Interviewer: A lone tyrosine stands among the aliphatic and polar side chains of this largely helical site on 65-kDa microtubule-associated protein 5, from flowering plants.

The target sequence is: MKELVFKRQNELEEIYRGVHMDVNSDAARQLLINLIESGDVDLSNLLSSMDDEITKAKQEALSRKDILDKVEKWKHASEEEKWLDDYEKVNLI

The starting nanobody is: DVQLVESGGGLVQPGGSLRLSCAASESISSIKYLAWYRQGPGEQRELVAVITSGRTTVYADSVKGRFTISRDNAKNMVYLLMSNLRPEDTAVYYCNRLFSPPWGQGTQVTVSS

Predicted complex (target, then binder):
């Protein structure tokens, strides 16, 4: 069923948008319809290929999130150090 | 993971032809769906053509009848033959597995007089 394919395509596009990979959804869907209607595609194999890619995309998105989280923690620690420095200057007077 | 590297781009006049190549780091004989994507200036990436392991091909309507995707499993190569090129075909072209994002650098095709 085309619905099962489009559901997986929606999931892929959401994951890629979260990592700033911008793809043309309308063009992809039209070509997927053409692929399914070609009659030479095993739907089970197509869905399995999409599931494999969803798994890879989730793993890559988690890796990028971990890097972003580490940058935020470093930025927070730097701001805390500056606050402590400013506090000491005021109290020394 | 298989790595795919695009080449064969260049500057061509409207109505001209180019063949893009895509070299795989591993055997492609077991890869069921291979694809070409493109991204024009200020545009989203667009899926252009797909070829199956059984050599069935499908194309975006914008390139149908002008572009031909092919694969050579013995050489681990994927090709895109582009004919009757138009200025709107100007883009960076990417080769990858279908559903995989094109993470590579791609190959630039510029159609201009």
């Amino acid at each position: 069923m085309k619905e099962l394919v489009f559901k997986r395509q929606n999931e892929l596009e959401e994951i890629y948008r979260g990592v700033h990979m911008d793809v043309n959804s309308d063009a992809a869907r039209q070509l997927l319809i053409n692929l399914i209607e070609s009659g030479d595609v095993d739907l089970s194999n197509l869905l399995s290929s999409m599931d494999d890619e969803i798994t890879k995309a989730k793993q890559e998105a988690l890796s990028r999130k971990d890097i972003l989280d580490k940058v935020e923690k470093w930025k927070h620690a730097s701001e805390e150090e500056k606050w402590l420095d400013d506090y000491e200057k005021v109290n020394l007077i | 993971d298989v790595q795919l590297v695009e080449s064969g781009g260049g500057l061509v006049q409207p109505g001209g032809s180019l063949r893009l190549s895509c070299a795989a780091s591993e055997s492609i004989s077991s890869i069921k769906y291979l694809a070409w994507y493109r991204q024009g200036p200020g545009e989203q990436r667009e899926l252009v053509a797909v070829i199956t392991s059984g050599r069935t091909t499908v194309y975006a309507d914008s390139v149908k009848g002008r572009f031909t995707i092919s694969r050579d499993n013995a050489k681990n190569m994927v090709y895109l033959l582009m004919s009757n090129l138009r200025p709107e075909d100007t883009a960076v072209y990417y080769c990858n597995r279908l559903f995989s994002p094109p993470w590579g650098q791609g190959t630039q095709v510029t159609v201009s007089s």

How should we read the results?

Designer: All structures and binding outcomes are predictions from modeled complexes, with nothing measured. Numbering runs sequentially along each chain, without an antibody scheme. Swaps are always in the binder, and each mutant is compared with the working design, the best so far.

Interviewer: What about Tyr33Lys + Arg97Lys? Tyr33, in CDR1, rests against target Leu35, Val41, Leu46 and Ser49. Arg97, in CDR3, lies near the like charge of target Lys56.

Designer: The pair is predicted to be severely damaging, with no reliable pose. Lysine probably suits that greasy patch poorly, though neither swap is isolated.

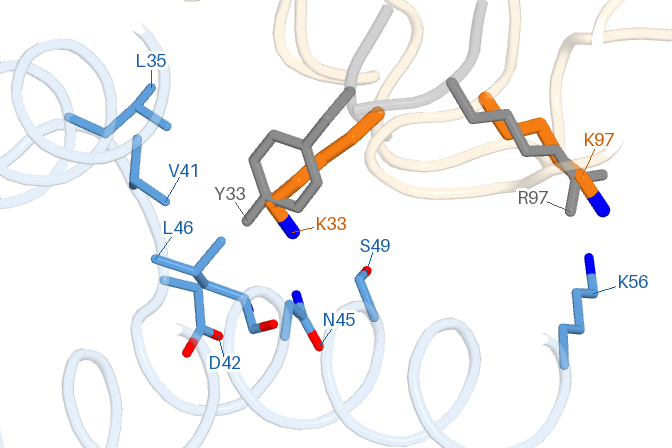
Tyr33Lys + Arg97Lys near target Leu35, Val41, Leu46 and Lys56, with old side chains gray, new ones orange and target residues blue. In every panel, a dashed line is a polar contact in that particular model; the text follows the consensus of the predictions, so the two can differ.

Interviewer: And Tyr33Lys + Thr56Lys + Tyr59Trp? In CDR2, Thr56 hydrogen-bonds to target Asp40, while Tyr59 grazes target Leu31 and Asn34.

Designer: It is far inferior by the score, and its placement is uncertain. The shared Lys33 is a suspect, since burying charge is costly.

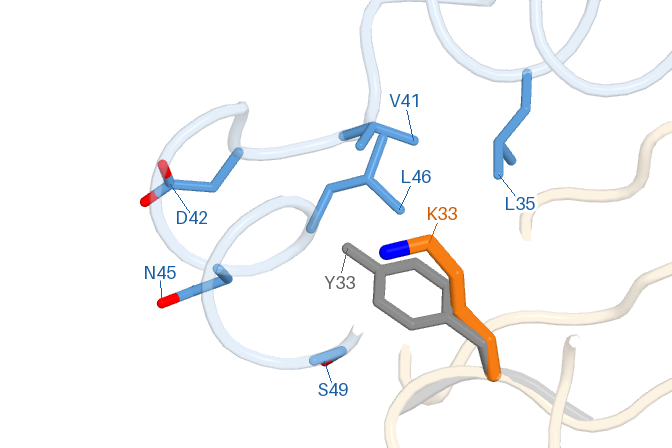
Tyr33Lys, laid onto the earlier pose, near target Leu35, Val41 and Leu46.

Interviewer: How does Tyr33Arg + Val58Met + Phe99Ile fare? Val58 meets target Leu31, Asn34 and Leu35. Phe99, in CDR3, nestles among target Leu12, Leu32, Leu46, Met50 and Glu53, its backbone hydrogen-bonded to Tyr16.

Designer: It is computed to be highly unfavorable, without a trustworthy pose. Losing two rings and adding charge may undermine the hydrophobic contact.

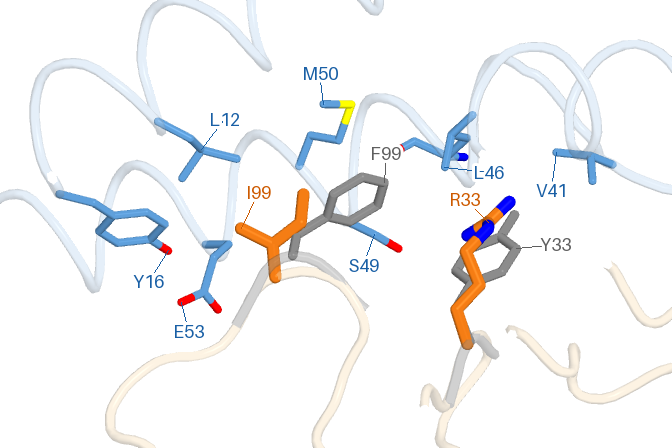
Phe99Ile and Tyr33Arg, laid onto the earlier pose, near target Leu12, Val41, Leu46 and Met50.

Interviewer: Tyr33Trp + Thr56Ser + Tyr59Arg alters the residues facing target Leu35, Asp40 and Asn34. What happens?

Designer: The mutant is predicted to be very damaging, and no dependable complex emerges. Tryptophan may be too bulky at 33, but its companions could be responsible.

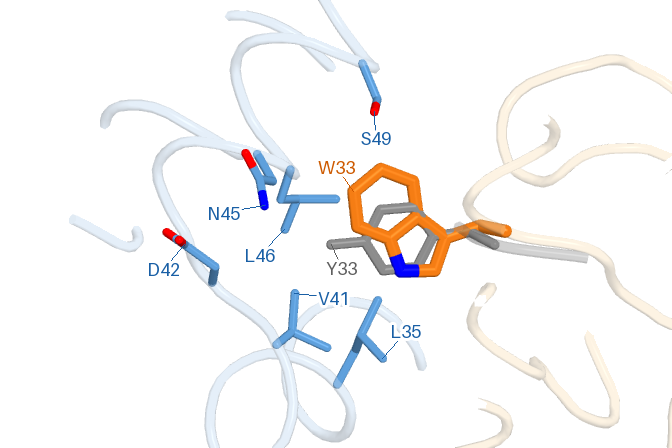
Tyr33Trp near target Leu35, Val41, Leu46 and Ser49.

Interviewer: What of Tyr33Leu + Phe99Trp + Ser100Lys? Besides the two rings, it replaces a serine that brushes target Tyr16 and Glu53.

Designer: It is inferior by the score, with a doubtful pose, so contacts cannot identify the cause. Leucine might cover the patch less well than a ring.

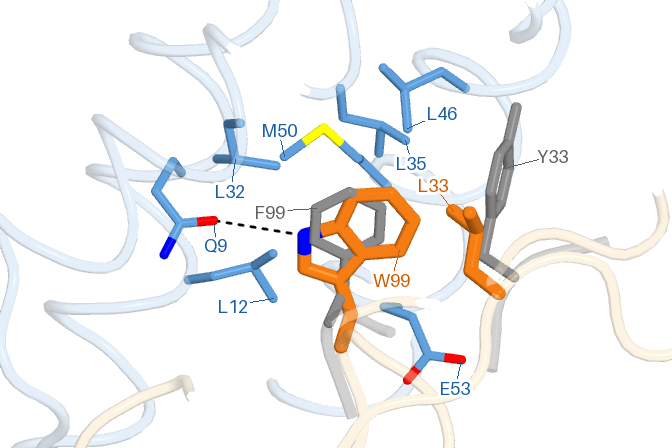
Phe99Trp and Tyr33Leu near target Leu12, Leu35, Leu46 and Met50.

Interviewer: Consider Tyr33Phe + Tyr59His + Leu98Met. Tyr33 and Tyr59 sit as before, and Leu98 scarcely reaches target Leu32 and Leu35.

Designer: This is computed to be favorable and becomes the working design. Phe33 keeps the tyrosine's contacts, His59 stays peripheral, and Met98 settles against Leu35, although the binder's framework loses contact with target Asp22. Methionine's flexible reach may help, but the credit is shared.

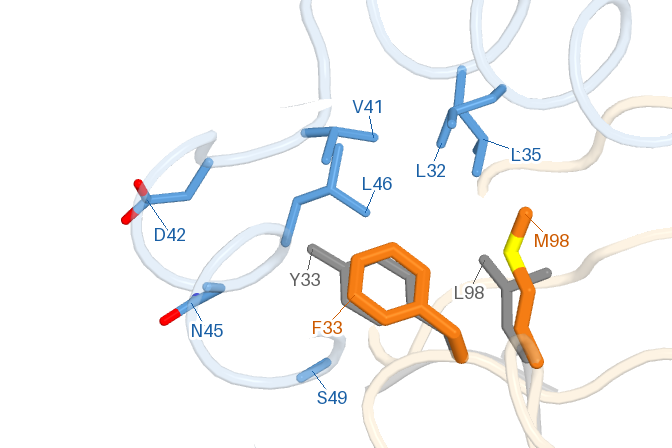
Tyr33Phe and Leu98Met near target Leu32, Leu35, Val41 and Leu46.

Interviewer: Then His59Tyr + Pro101Ile? His59 skims target Leu31 and Asn34, and Pro101 lies against target Tyr16 and Met21.

Designer: The pair is predicted to be advantageous and carries forward. Ile101 keeps proline's partners and adds target Ala57 and Glu60, while binder Arg45 regains a backbone hydrogen bond to Asp22. Tyr59 remains marginal, so broader packing at 101 is the likelier explanation.

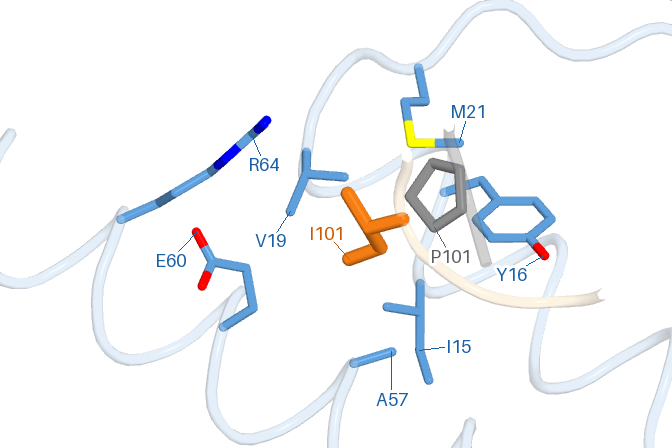
Pro101Ile near target Tyr16, Met21, Ala57 and Glu60.

Interviewer: What about Thr56Leu + Ser100Met? Thr56 bonds to target Asp40, and Ser100 only brushes its neighbors.

Designer: By the score, it is much inferior. Leu56 touches target Ser38 and Asp40 but cannot make the hydrogen bond. Met100 reaches target Glu53 and Lys56, and binder Ile101 loses Ala57. Greasy side chains probably gain little against these charged residues.

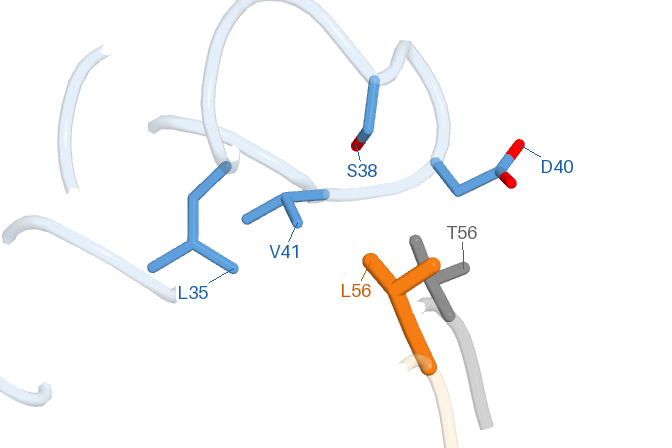
Thr56Leu near target Ser38, Asp40 and Val41.

Interviewer: Val58Ile + Phe99Leu + Ile101Leu stays hydrophobic. Val58 now meets target Asn34 and Leu35, Phe99 occupies the Leu12 and Met50 pocket, and Ile101 spans Tyr16 to Glu60. The result?

Designer: It is computed to be strongly unfavorable. Ile58 adds target Leu31, but Leu99 loses Leu32, Leu46 and Glu53, and Leu101 loses Glu60. Thinner CDR3 packing may be the cost.

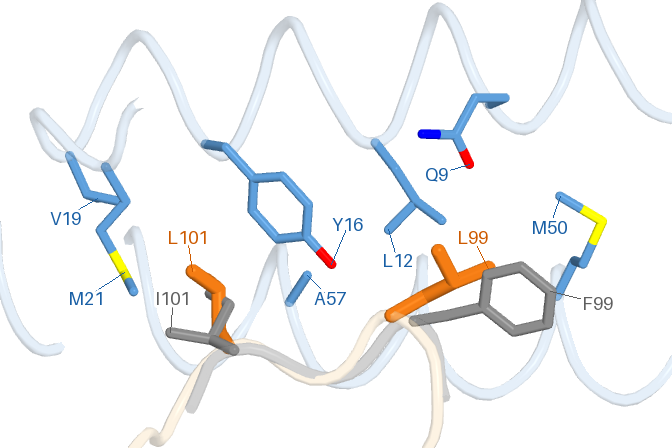
Phe99Leu and Ile101Leu near target Leu12, Tyr16, Met21 and Met50.

Interviewer: And Phe99Leu + Ser100Thr + Ile101Val, changing those same two CDR3 contacts and the serine beside target Glu53?

Designer: That is predicted to be heavily damaging. Leu99 loses target Leu32 and Leu46, Thr100 hardly engages, and the shorter Val101 loses Ala57 and Glu60. The loop seems to underfill its site.

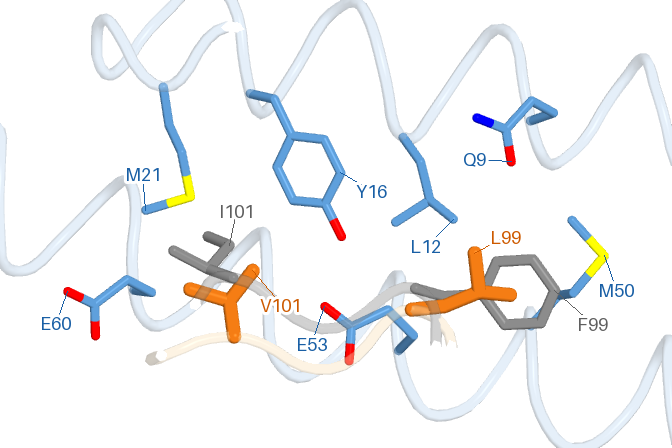
Phe99Leu and Ile101Val near target Leu12, Tyr16, Met21 and Glu60.

Interviewer: How about Tyr59Glu + Phe99Leu, replacing the light touch on target Asn34 and the ring in the pocket?

Designer: It is predicted to be tolerated, about level, so the working design stays. Glu59 remains peripheral, Leu99 holds target Leu12, Leu32 and Met50, and binder Lys32 and Phe33 pick up target Asn45. Leucine can apparently serve at 99, which points toward the accompanying swaps, perhaps those at 101, in the previous two mutants.

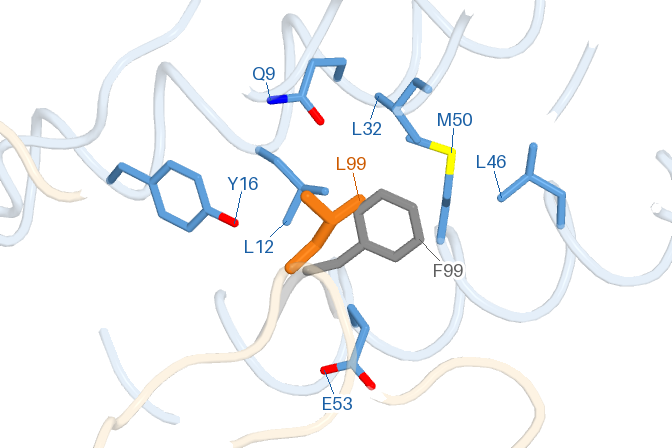
Phe99Leu near target Leu12, Leu32, Leu46 and Met50.

Interviewer: What does Thr56Lys + Tyr59Thr + Phe99Tyr do? It changes target Asp40's hydrogen-bond partner, the peripheral tyrosine and the pocket ring.

Designer: It comes out far inferior by the score. Lys56 of the binder forms a salt bridge with Asp40, and Thr59 stays marginal. Tyr99 hydrogen-bonds to target Gln9 but loses Leu32 and Leu46. Exposed salt bridges often add little, yet the contacts don't fully explain this drop.

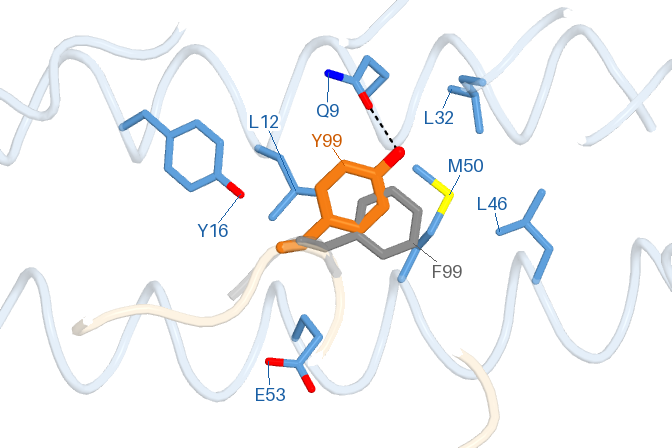
Phe99Tyr near target Gln9, Leu12, Leu32 and Leu46.

Interviewer: And Arg97Phe + Met98Trp? Arg97 now forms a salt bridge with target Glu53, and Met98 leans on target Leu35.

Designer: The pair is computed to be unfavorable. Trp98 adds target Leu32, but Phe97 only skims Glu53. Losing the charge pair plausibly outweighs the added packing.

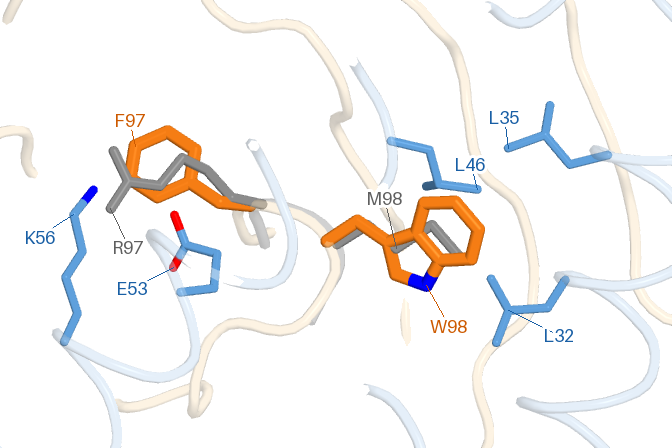
Met98Trp and Arg97Phe near target Leu32, Leu35, Glu53 and Lys56.

Interviewer: What about Phe33Tyr + Phe99Trp + Pro102Tyr? Phe33 covers the target's Leu35 patch, Phe99 sits in its pocket, and Pro102 touches its Met21.

Designer: This is superior by the score and becomes the working design. Tyr33 keeps the same partners. Trp99 hydrogen-bonds to target Gln9, retains Leu46 and trades Leu32 for Ser49, while Tyr102 lies against Glu60. The indole may usefully combine packing with a polar bond, though no swap is isolated. Its earlier setback may have come from Leu33 or Lys100.

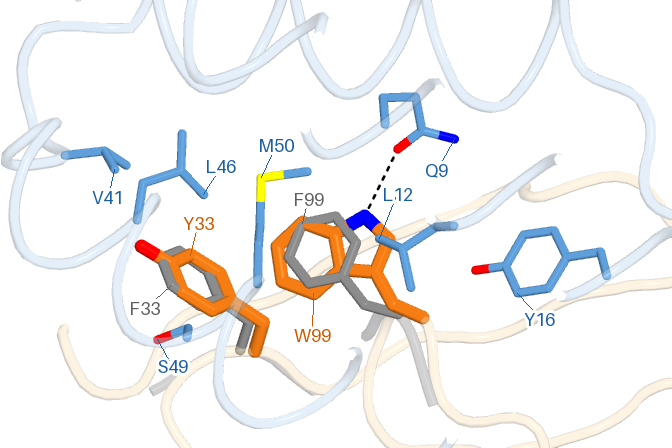
Phe99Trp and Phe33Tyr near target Gln9, Leu12, Leu46 and Ser49.

Interviewer: How does Arg97Tyr + Ser100His + Ile101Tyr compare? Arg97 pairs with target Glu53, Ser100 grazes it, and Ile101 covers target Tyr16, Met21, Ala57 and Glu60.

Designer: It is predicted to be damaging. Tyr97 touches Glu53 and His100 hydrogen-bonds to it, but that salt bridge is gone. Tyr101 leaves Tyr16 and Met21, and the framework's bonds to target Asp22 disappear. A new salt bridge from binder Asp1 to target Lys56 apparently cannot compensate.

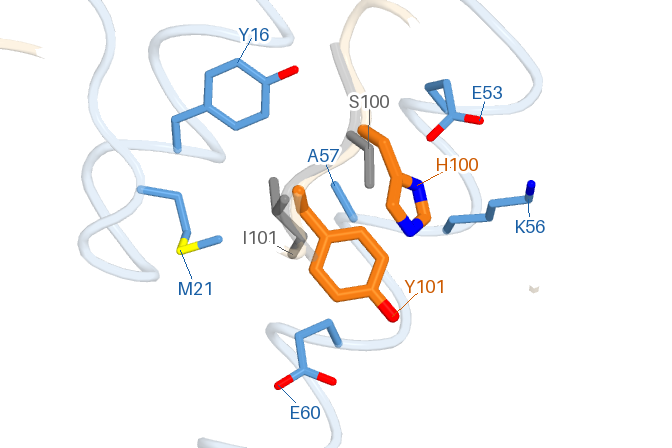
Ile101Tyr and Ser100His near target Tyr16, Met21, Glu53 and Glu60.

Interviewer: And Lys32Tyr + Met98Glu + Tyr102Lys? Binder Lys32 brushes target Asn45 and Ser49, Met98 meets Leu35, and Tyr102 meets Glu60.

Designer: It is computed to be very unfavorable, with no credible pose. A carboxylate beside Leu35 is one plausible cause.

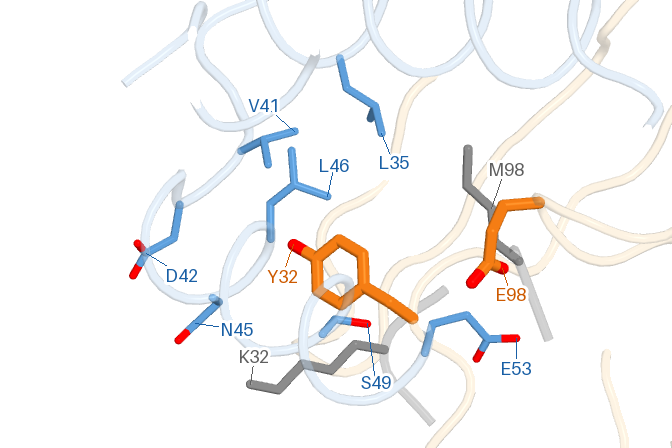
Lys32Tyr and Met98Glu near target Leu35, Asn45, Ser49 and Glu53.

Interviewer: What of Tyr59Ser + Trp99Ile + Ile101Tyr? Tyr59's backbone now bonds to target Asn34, Trp99 fills the pocket, and Ile101 rests on Tyr16 and Met21.

Designer: It is predicted to be badly damaging, and the pose is unreliable. Isoleucine cannot supply the indole's bond to target Gln9, and Tyr101 may again fit poorly.

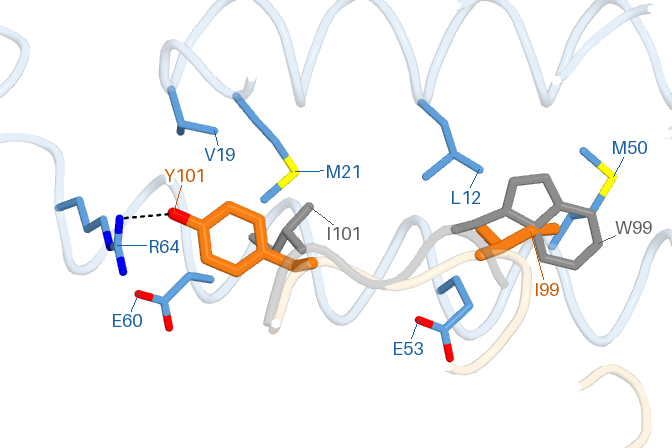
Trp99Ile and Ile101Tyr near target Leu12, Met21, Met50 and Glu60.

Interviewer: Which design is best overall?

Designer: The one carrying Leu98Met + Phe99Trp + Pro101Ile + Pro102Tyr relative to the start. It is far superior to that start by the score, with a confidently predicted interface.

Its sequence is: DVQLVESGGGLVQPGGSLRLSCAASESISSIKYLAWYRQGPGEQRELVAVITSGRTTVYADSVKGRFTISRDNAKNMVYLLMSNLRPEDTAVYYCNRMWSIYWGQGTQVTVSS

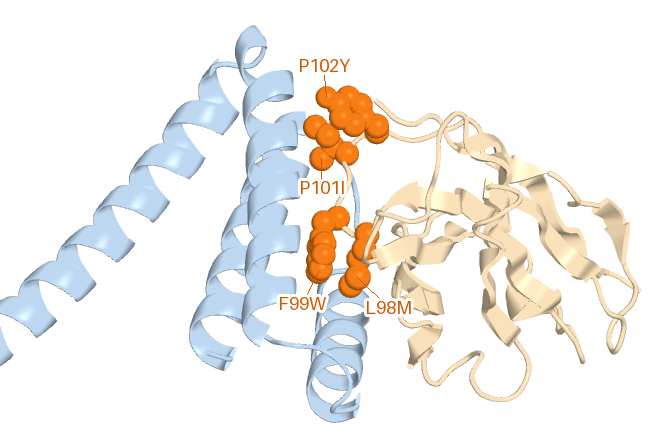
The final complex, with the target pale blue, the binder pale orange and side chains differing from the start as orange spheres.

Interviewer: So what does this target want from a binder?

Designer: The predictions favor tyrosine or phenylalanine at 33, over target Leu35, Val41 and Leu46. In CDR3 they favor methionine at 98 against Leu35, tryptophan at 99 between Leu12, Met50 and Gln9, isoleucine at 101 spanning Tyr16 to Glu60, and tyrosine at 102 beside Glu60. Around that core, they favor keeping Thr56 for target Asp40, Arg97 for target Glu53, and framework Gln44 and Arg45 against the target's Asp22 loop. Position 59 looks more permissive.

They disfavor charge at 33 or 98, isoleucine at 99, larger residues at 100, and replacing Ile101. Because every swap comes with others, these preferences are inferences from combinations.